# An antibody Fv against a bacterial coiled coil domain-containing protein

The target was a bacterial coiled coil domain-containing protein, possibly one domain of it.

Target sequence: MNREQYIDNMAAKLKEWNAEVEKLEAKAQRAGTDAKKEISKEIQELRTKKNVAQDKLDDVKEAGEDAWKELQTEAEDAFEDIKSALDNAVNRFEDI

Starting Fv, with heavy (HC) and light (LC) chains each numbered sequentially: VH: EVQLLESGGGLVQPGGSLRLSCAASGFTIGGDYMAWVRQAPGKGLEWVSLLRRFRNTAYYADSVKGRFTISRDNSKNTLFLQMNRLRVEDTAVYFCVRAEYIRWGSYDLWGRGTLVTVSS VL: DIQMTQSPSTLSASVGDRVTMTCRASQTVANYLAWYQQKPGKAPKLLIYQANTLQSGIPSRFSGSGSGTEFTLTISSLQPDDVATYYCQQYADGGTFGLGTKVEIK

Here is the predicted structure of the unmutated complex.
Amino acid sequence: MNREQYIDNMAAKLKEWNAEVEKLEAKAQRAGTDAKKEISKEIQELRTKKNVAQDKLDDVKEAGEDAWKELQTEAEDAFEDIKSALDNAVNRFEDI
Amino acid sequence: EVQLLESGGGLVQPGGSLRLSCAASGFTIGGDYMAWVRQAPGKGLEWVSLLRRFRNTAYYADSVKGRFTISRDNSKNTLFLQMNRLRVEDTAVYFCVRAEYIRWGSYDLWGRGTLVTVSS
Amino acid sequence: DIQMTQSPSTLSASVGDRVTMTCRASQTVANYLAWYQQKPGKAPKLLIYQANTLQSGIPSRFSGSGSGTEFTLTISSLQPDDVATYYCQQYADGGTFGLGTKVEIK
Repeated sequence: MNREQYIDNMAAKLKEWNAEVEKLEAKAQRAGTDAKKEISKEIQELRTKKNVAQDKLDDVKEAGEDAWKELQTEAEDAFEDIKSALDNAVNRFEDI
Repeated sequence: EVQLLESGGGLVQPGGSLRLSCAASGFTIGGDYMAWVRQAPGKGLEWVSLLRRFRNTAYYADSVKGRFTISRDNSKNTLFLQMNRLRVEDTAVYFCVRAEYIRWGSYDLWGRGTLVTVSS
Repeated sequence: DIQMTQSPSTLSASVGDRVTMTCRASQTVANYLAWYQQKPGKAPKLLIYQANTLQSGIPSRFSGSGSGTEFTLTISSLQPDDVATYYCQQYADGGTFGLGTKVEIK
């Protein structure tokens, strides 16, 4: 996989995951007081993790052709972290 | 040995300027997030400015925005903080710091600090 | 802005005591929480990052716990070398520090 394909794949994942976070935001707006607090806490954690993942993708974009592979482990770790947190949040709040 | 060494502190009148330098050794500063953190005498720690790795995109605390400029010279492996229109409340020890993973921290490497005193 | 509250502001204990101090965030910071030790006249030193990961070279008597908004630093057996001020820092957004807990020996 070349650098551009890697960047495009990761950007597509972040876009998909951002859409899932937006769905959780909509659930929070409709939820009762206790459920809204729980969902809003998870959304804030997801936003933080998304920002870290975006920063890692930006580092890959800016590192250039000679250095981008050295950043793949950092980027993949950040992406797995948000993916896991998002999957857990979606499952936890499925019935809301 | 991996270290950071600040210099350029001193006594300056309100409205004056100083330029702080931070010489890095044992690693290349362009590949890490670099920042300045300050500590007023007898007070806690306050983040001042951050320079993004790979790029010259800079972030500033509201209290210094428009007055301070962070920069680096990769050929000298040196980080800078240009401080203009200094105020008495800018009096502090200024630390040069490194963050490897997340832009805001954690800070795994600290310089020894350089004292800036702003006094009439 | 995420506010960080540390308690107690000062803590006095005997050598060998288990020492616990806390840090609370005004909103969740996930696990992006660090602890630093600062001795008078010195730069801070990183002890713990990601809430509970011990920095290389730090003695195992230091440990961190917590997530979200509530965090704890523990020294399992206080040593004279541990006299210092301890700061927490959230680094989820904006890099905010607490005001510190000063640890003294009786």

Every structure and binding outcome described here came from computation, not from experiment.

## The light chain edge and the heavy chain loops

Round 1 changed HC tyrosine 107 to phenylalanine, LC asparagine 31 to aspartate and LC alanine 92 to tyrosine. The model suggested that this left affinity far lower than in the starting design, which remained the template, the best design so far. HC Tyr107 had made no lasting contact, while LC Asn31 and LC Ala92 had only grazed target Lys49 and Thr48, respectively. The variant could not be placed reliably, and such slight contacts did not explain the loss.

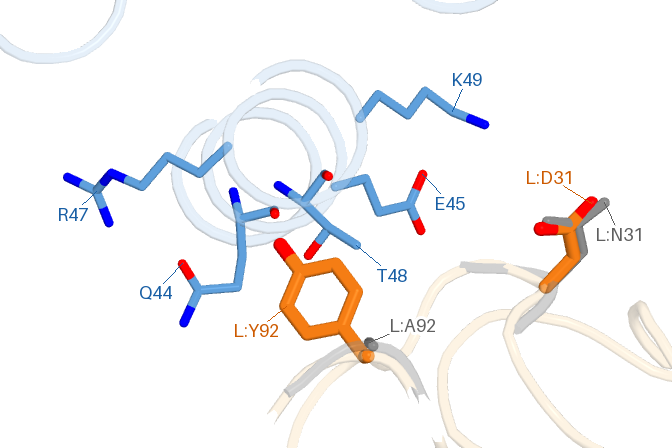
LC alanine 92 to tyrosine and LC asparagine 31 to aspartate, overlaid on the template's pose near target Glu45, Thr48 and Lys49, with old side chains gray, new ones orange and target residues blue. Throughout, dashed lines are the polar contacts of just the one model drawn; the description keeps to bonds found in a majority of the models.

Round 2, HC phenylalanine 54 to glutamine with HC tyrosine 101 to glutamate, was flagged as probably binding far more loosely than the template. HC Phe54 had rested against target Asp59, Ala63 and Leu71. HC Tyr101 had lain against target Glu74 and shared a backbone hydrogen bond with target Lys56. No dependable pose emerged, perhaps because glutamine covered the nonpolar patch poorly or glutamate repelled Glu74.

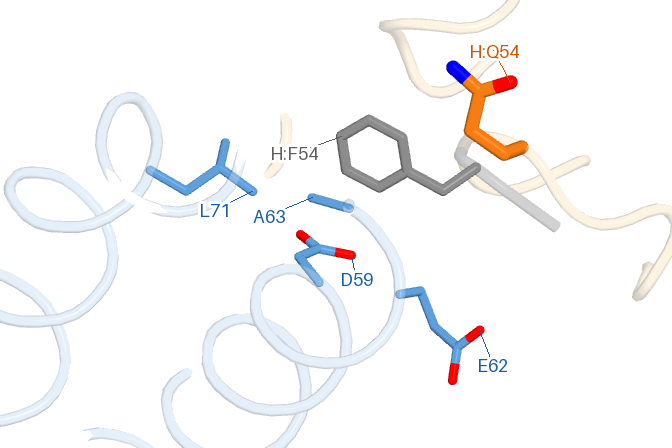
HC phenylalanine 54 to glutamine, overlaid on the template's pose near target Asp59, Ala63 and Leu71.

With HC tyrosine 33 to valine and HC arginine 55 to tryptophan, round 3 likely ranked far below the template as a binder. HC Tyr33 had hydrogen-bonded to target Asp59, and HC Arg55 had lain along target Glu62 in a salt bridge. The new pose was uncertain. Valine had no hydroxyl to offer and tryptophan brought bulk, but their effects could not be separated.

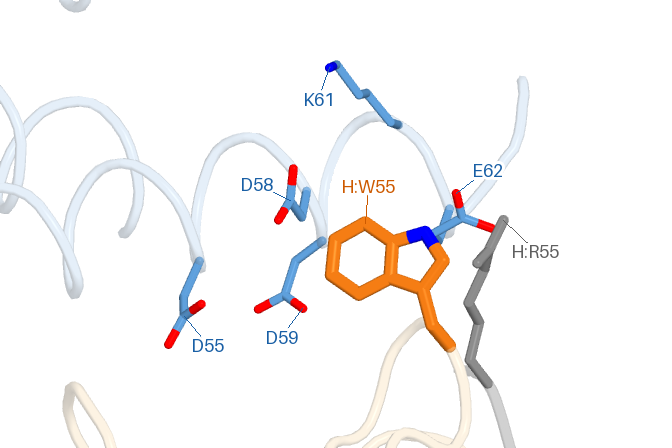
HC arginine 55 to tryptophan, overlaid on the template's pose near target Asp58 and Glu62.

## Around target Lys56 and Asp59

In round 4, the predicted verdict on HC arginine 53 to threonine and HC arginine 55 to glycine was that binding worsened. HC Arg53 had formed salt bridges with target Asp59 and Glu74, despite the like charge of target Lys56 nearby. The variant had no trustworthy pose. Threonine was uncharged and probably too short to span those carboxylates, while glycine left no side chain to meet target Glu62.

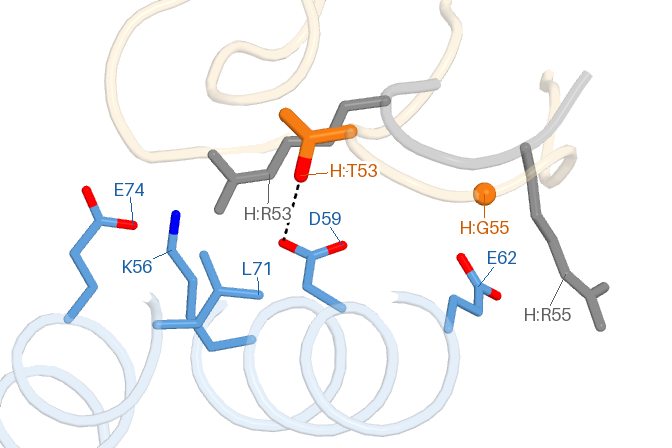
HC arginine 53 to threonine and HC arginine 55 to glycine, with target Asp59, Glu62 and Glu74.

Round 5 took HC tyrosine 101 to phenylalanine and LC tyrosine 32 to serine, and modelled affinity came out far lower. The binder's placement became unclear. Phenylalanine removed only a hydroxyl, which a backbone hydrogen bond should not need. Serine gave up the ring that had covered target Thr48 and Val52, making it the likelier, though unproven, cause.

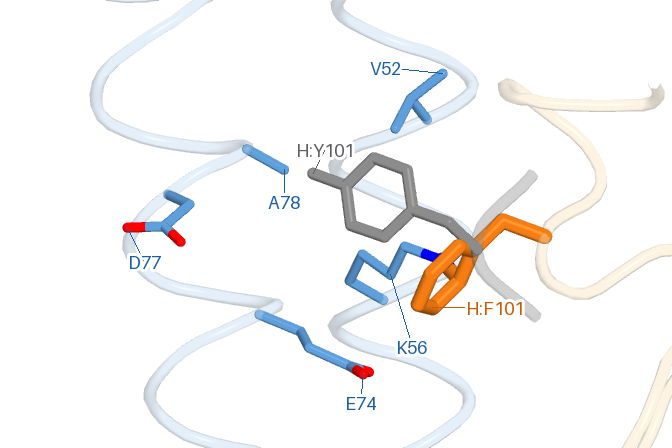
HC tyrosine 101 to phenylalanine, with target Lys56 and Glu74.

Round 6 combined HC arginine 52 to asparagine, HC arginine 53 to proline and HC tyrosine 101 to tryptophan, and was marked as probably a far looser binder. HC Arg52 had paired with target Asp55 and Asp59, so both arginines serving Asp59 disappeared together. No convincing complex was found. Proline may also have distorted CDR-H2.

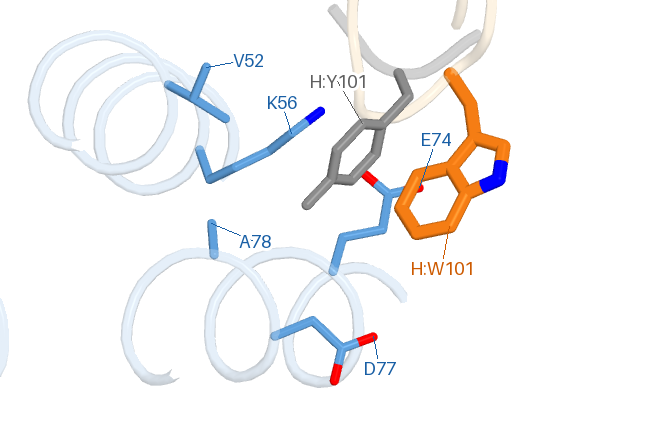
HC tyrosine 101 to tryptophan, overlaid on the template's pose near target Lys56 and Glu74.

With HC arginine 52 to tyrosine and HC tyrosine 101 to tryptophan, the round 7 design likely bound far less well than the template. Its pose was unresolved even with HC Arg53 intact. Tyrosine could donate a hydrogen bond but could not balance the charge of target Asp55 and Asp59. Because this round and the previous one shared HC Trp101, the case for HC Arg52 remained an inference.

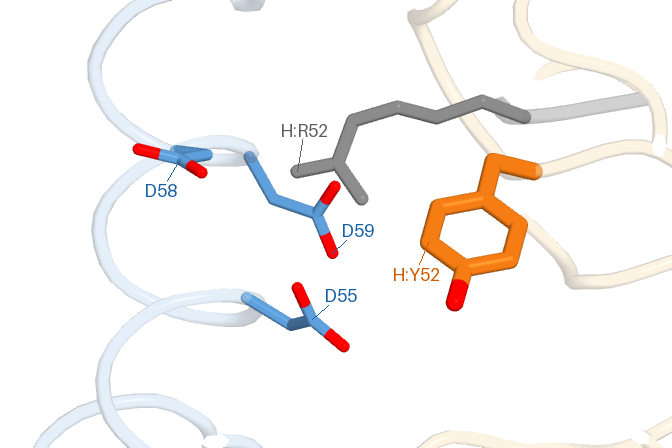
HC arginine 52 to tyrosine, with target Asp55, Asp58 and Asp59.

## The acidic face and target Glu45

For round 8, HC arginine 53 to lysine with LC threonine 28 to asparagine, the computed verdict was much worse binding. LC Thr28 had sat against target Gln44 and Glu45, hydrogen-bonding to the latter. Although both substitutions were conservative, the pose was left in doubt. Lysine kept the charge but lacked the broad guanidinium group that may have helped join target Asp59 and Glu74, and asparagine may have fitted Glu45 less well.

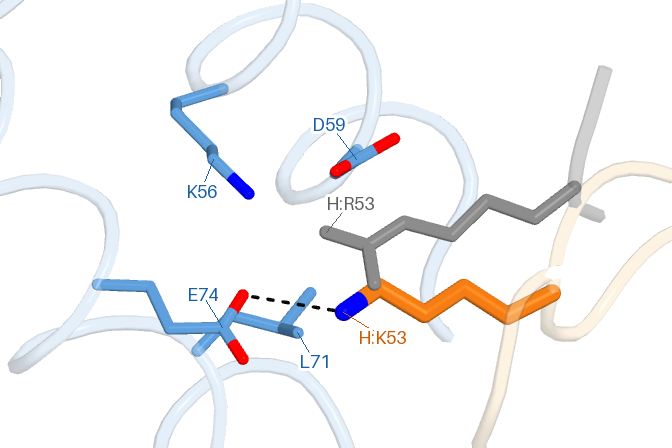
HC arginine 53 to lysine, with target Lys56, Asp59 and Glu74.

Round 9 changed HC tyrosine 33 to glutamate and LC asparagine 31 to isoleucine, which the model suggested left affinity far lower. It found no reliable arrangement. Glutamate replaced the hydrogen-bond donor to target Asp59 with a like charge, plausibly a greater cost than altering the glancing contact of LC Asn31 with target Lys49.

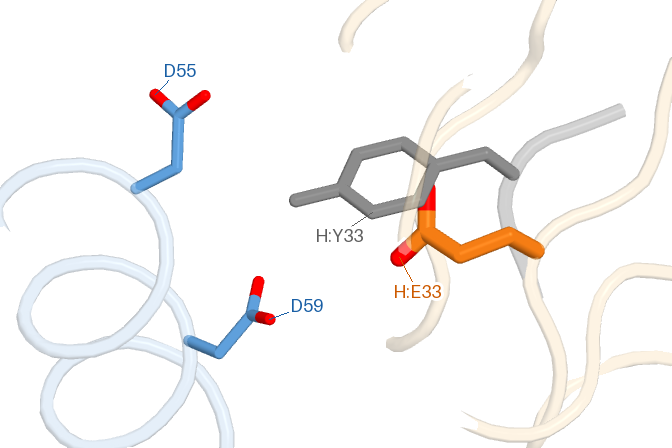
HC tyrosine 33 to glutamate, with target Asp55 and Asp59.

Round 10, HC tyrosine 33 to leucine with HC tyrosine 101 to aspartate, was flagged as probably far weaker in binding. Its position on the target was uncertain. Leucine, like valine and glutamate before it, could not replace the hydroxyl facing target Asp59. Aspartate added negative charge where the old ring had met target Glu74.

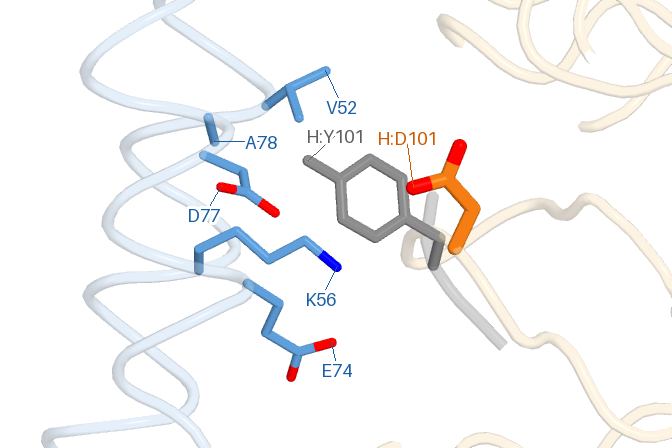
HC tyrosine 101 to aspartate, with target Lys56, Glu74 and Asp77.

With HC arginine 53 to leucine and HC arginine 103 to threonine, round 11 likely fell far below the template as a binder. HC Arg103, in CDR-H3, had formed a salt bridge with target Asp55. The variant lacked a credible pose, presumably because neutral side chains could not maintain the ion pairs with target Asp55, Asp59 and Glu74.

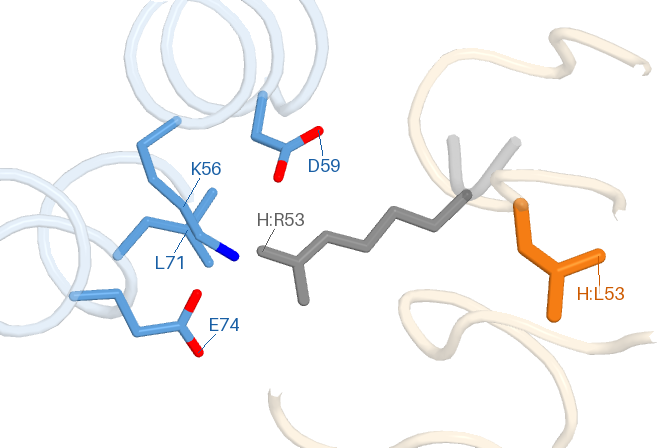
HC arginine 53 to leucine, overlaid on the template's pose near target Asp59 and Glu74.

## From target Glu45 to Glu70

In round 12, HC phenylalanine 54 to arginine and LC threonine 28 to histidine drew a verdict of much worse predicted binding. No pose could be trusted. Arginine might have seemed suited to so acidic a target, but this position also faced target Ala63 and Leu71, which probably preferred a nonpolar ring. Histidine may separately have disturbed the hydrogen bond to target Glu45.

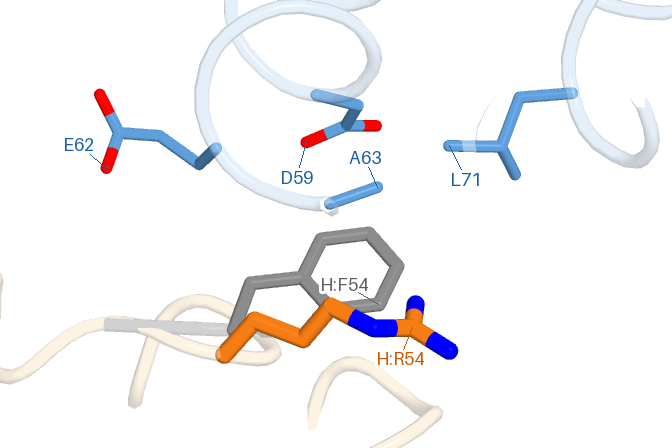
HC phenylalanine 54 to arginine, overlaid on the template's pose near target Glu62, Ala63 and Leu71.

Round 13 took HC arginine 55 to histidine and LC alanine 30 to lysine, and the model put affinity far lower. The pose was again unsettled. Histidine was unlikely to keep the salt bridge with target Glu62, though the cost of that was unknown. LC Ala30 had fitted against target Glu45, where lysine, despite its complementary charge, may have been too large.

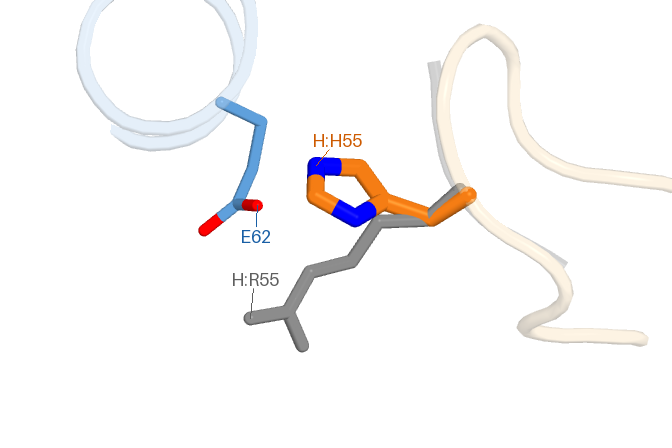
HC arginine 55 to histidine, with target Glu62.

Round 14, HC glycine 31 to arginine with HC asparagine 56 to aspartate, was flagged as probably binding more tightly, and became the template. HC Gly31 had made no lasting contact, whereas HC Arg31 reached from CDR-H1 to form a salt bridge with target Glu70. HC Tyr33 also settled against target Asp59. HC position 56 made no stable contact before or after, so the new ion pair was the likelier source of the gain, though it was not tested alone.

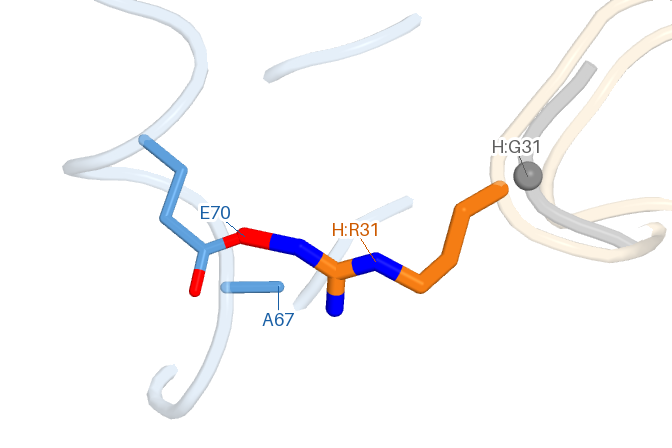
HC glycine 31 to arginine, with target Ala67 and Glu70.

## CDR-H3 and its neighbors

With HC glutamate 100 to glutamine, HC tyrosine 101 to arginine and LC glutamine 27 to threonine, round 15 likely ranked above the template as a binder, and replaced it. HC Arg101 kept the backbone hydrogen bond with target Lys56, so the tyrosine ring, by then no longer resting on target Glu74, appeared dispensable. LC Thr27 turned a glancing contact with target Gln44 into a close, hydrogen-bonded one. HC position 100 had no persistent contact in either form, but both HC substitutions made the loop more positive, which may have suited the acidic target.

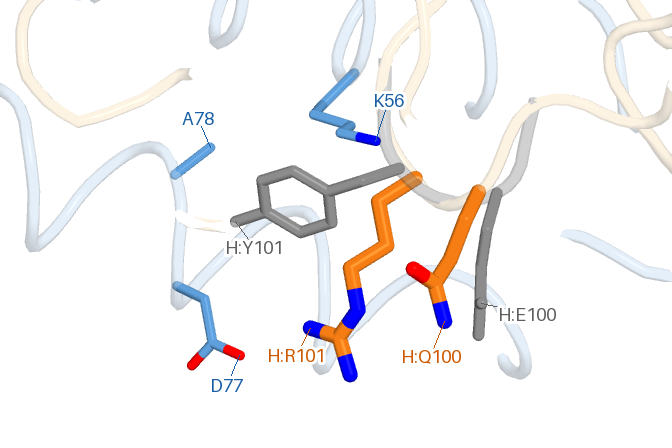
HC tyrosine 101 to arginine and HC glutamate 100 to glutamine, with target Lys56 and Asp77.

For round 16, HC arginine 101 to histidine with LC aspartate 93 to glutamate, the predicted verdict was improved binding, and both were carried forward. HC His101 retained the backbone hydrogen bond with target Lys56, suggesting that a full positive charge was unnecessary there. The longer LC Glu93 just brushed target Asn51, where aspartate had made no lasting contact. These small differences did not clearly explain the gain.

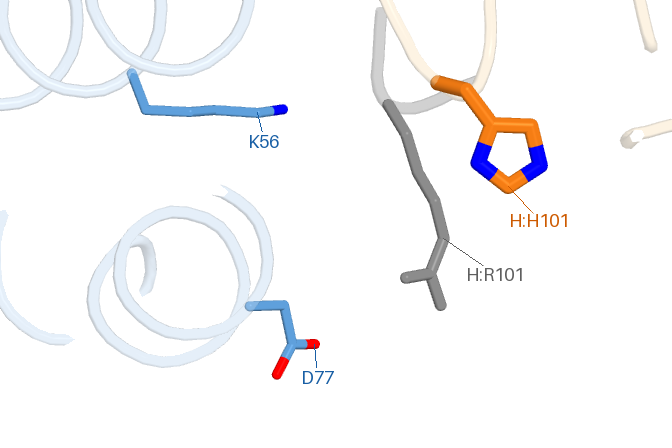
HC arginine 101 to histidine, with target Lys56 and Asp77.

Round 17 changed HC arginine 55 to isoleucine and HC isoleucine 102 to tryptophan. The model suggested higher affinity, and this became the template. HC Ile102 had touched only target Val52, whereas the broad indole of HC Trp102 spread over target Asn51, Val52 and Asp55. HC Ile55 still lay against target Glu62 but gave up the salt bridges that arginine had by then made with target Asp58 and Glu62. The wider CDR-H3 contact may have outweighed that loss, or those bridges may have contributed little.

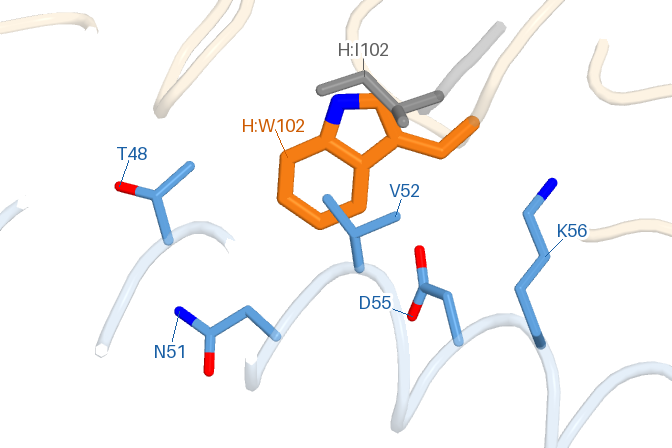
HC isoleucine 102 to tryptophan, with target Asn51, Val52 and Asp55.

Round 18, HC arginine 53 to leucine, HC phenylalanine 54 to glycine and LC tyrosine 32 to tryptophan, was marked as probably a far looser binder, and was not kept. It had no dependable pose. CDR-H2 lost both its charged partner for target Asp59 and Glu74 and its ring over target Ala63 and Leu71. Whether tryptophan could have fitted against target Thr48 and Val52 remained unknown.

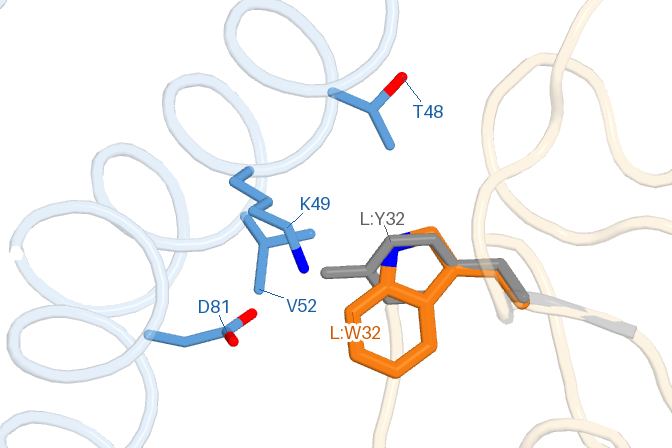
LC tyrosine 32 to tryptophan, overlaid on the template's pose near target Thr48 and Val52.

## The interface as a whole

The best design was that of round 17, with a confidently modelled interface and far better predicted binding than the start. It carried HC Arg31, Ile55, Asp56, Gln100, His101 and Trp102, along with LC Thr27 and Glu93.

Final sequence: VH: EVQLLESGGGLVQPGGSLRLSCAASGFTIGRDYMAWVRQAPGKGLEWVSLLRRFIDTAYYADSVKGRFTISRDNSKNTLFLQMNRLRVEDTAVYFCVRAQHWRWGSYDLWGRGTLVTVSS VL: DIQMTQSPSTLSASVGDRVTMTCRASTTVANYLAWYQQKPGKAPKLLIYQANTLQSGIPSRFSGSGSGTEFTLTISSLQPDDVATYYCQQYAEGGTFGLGTKVEIK

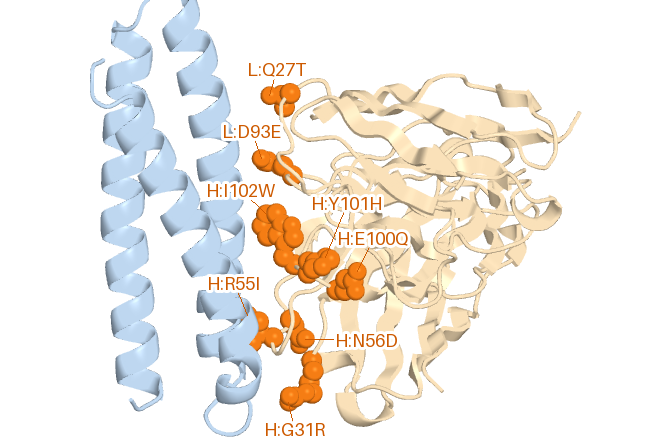
The whole final complex, with the target pale blue, the binder pale orange and side chains that differ from the start as orange spheres.

The predictions favored a positively charged center facing the target's carboxylates: HC Arg52 at Asp55 and Asp59, HC Arg53 at Asp59 and Glu74, HC Arg103 at Asp55, and HC Arg31 at Glu70. HC Tyr33 supplied a hydrogen-bond donor for target Asp59.

Around that center they favored aromatic cover, with HC Phe54 over target Ala63 and Leu71, HC Trp102 over target Asn51, Val52 and Asp55, and LC Tyr32 over target Thr48 and Val52. Compact LC Thr28 and LC Ala30 suited target Glu45. HC position 101 kept its backbone bond as tyrosine, arginine or histidine, and HC position 55 accepted arginine or isoleucine.

The predictions disfavored designs that replaced the central arginines, even with lysine at HC position 53, removed the rings of HC Tyr33, HC Phe54 or LC Tyr32, or put acids at HC positions 33 or 101. Since every round combined substitutions, these preferences were inferences from the overall pattern.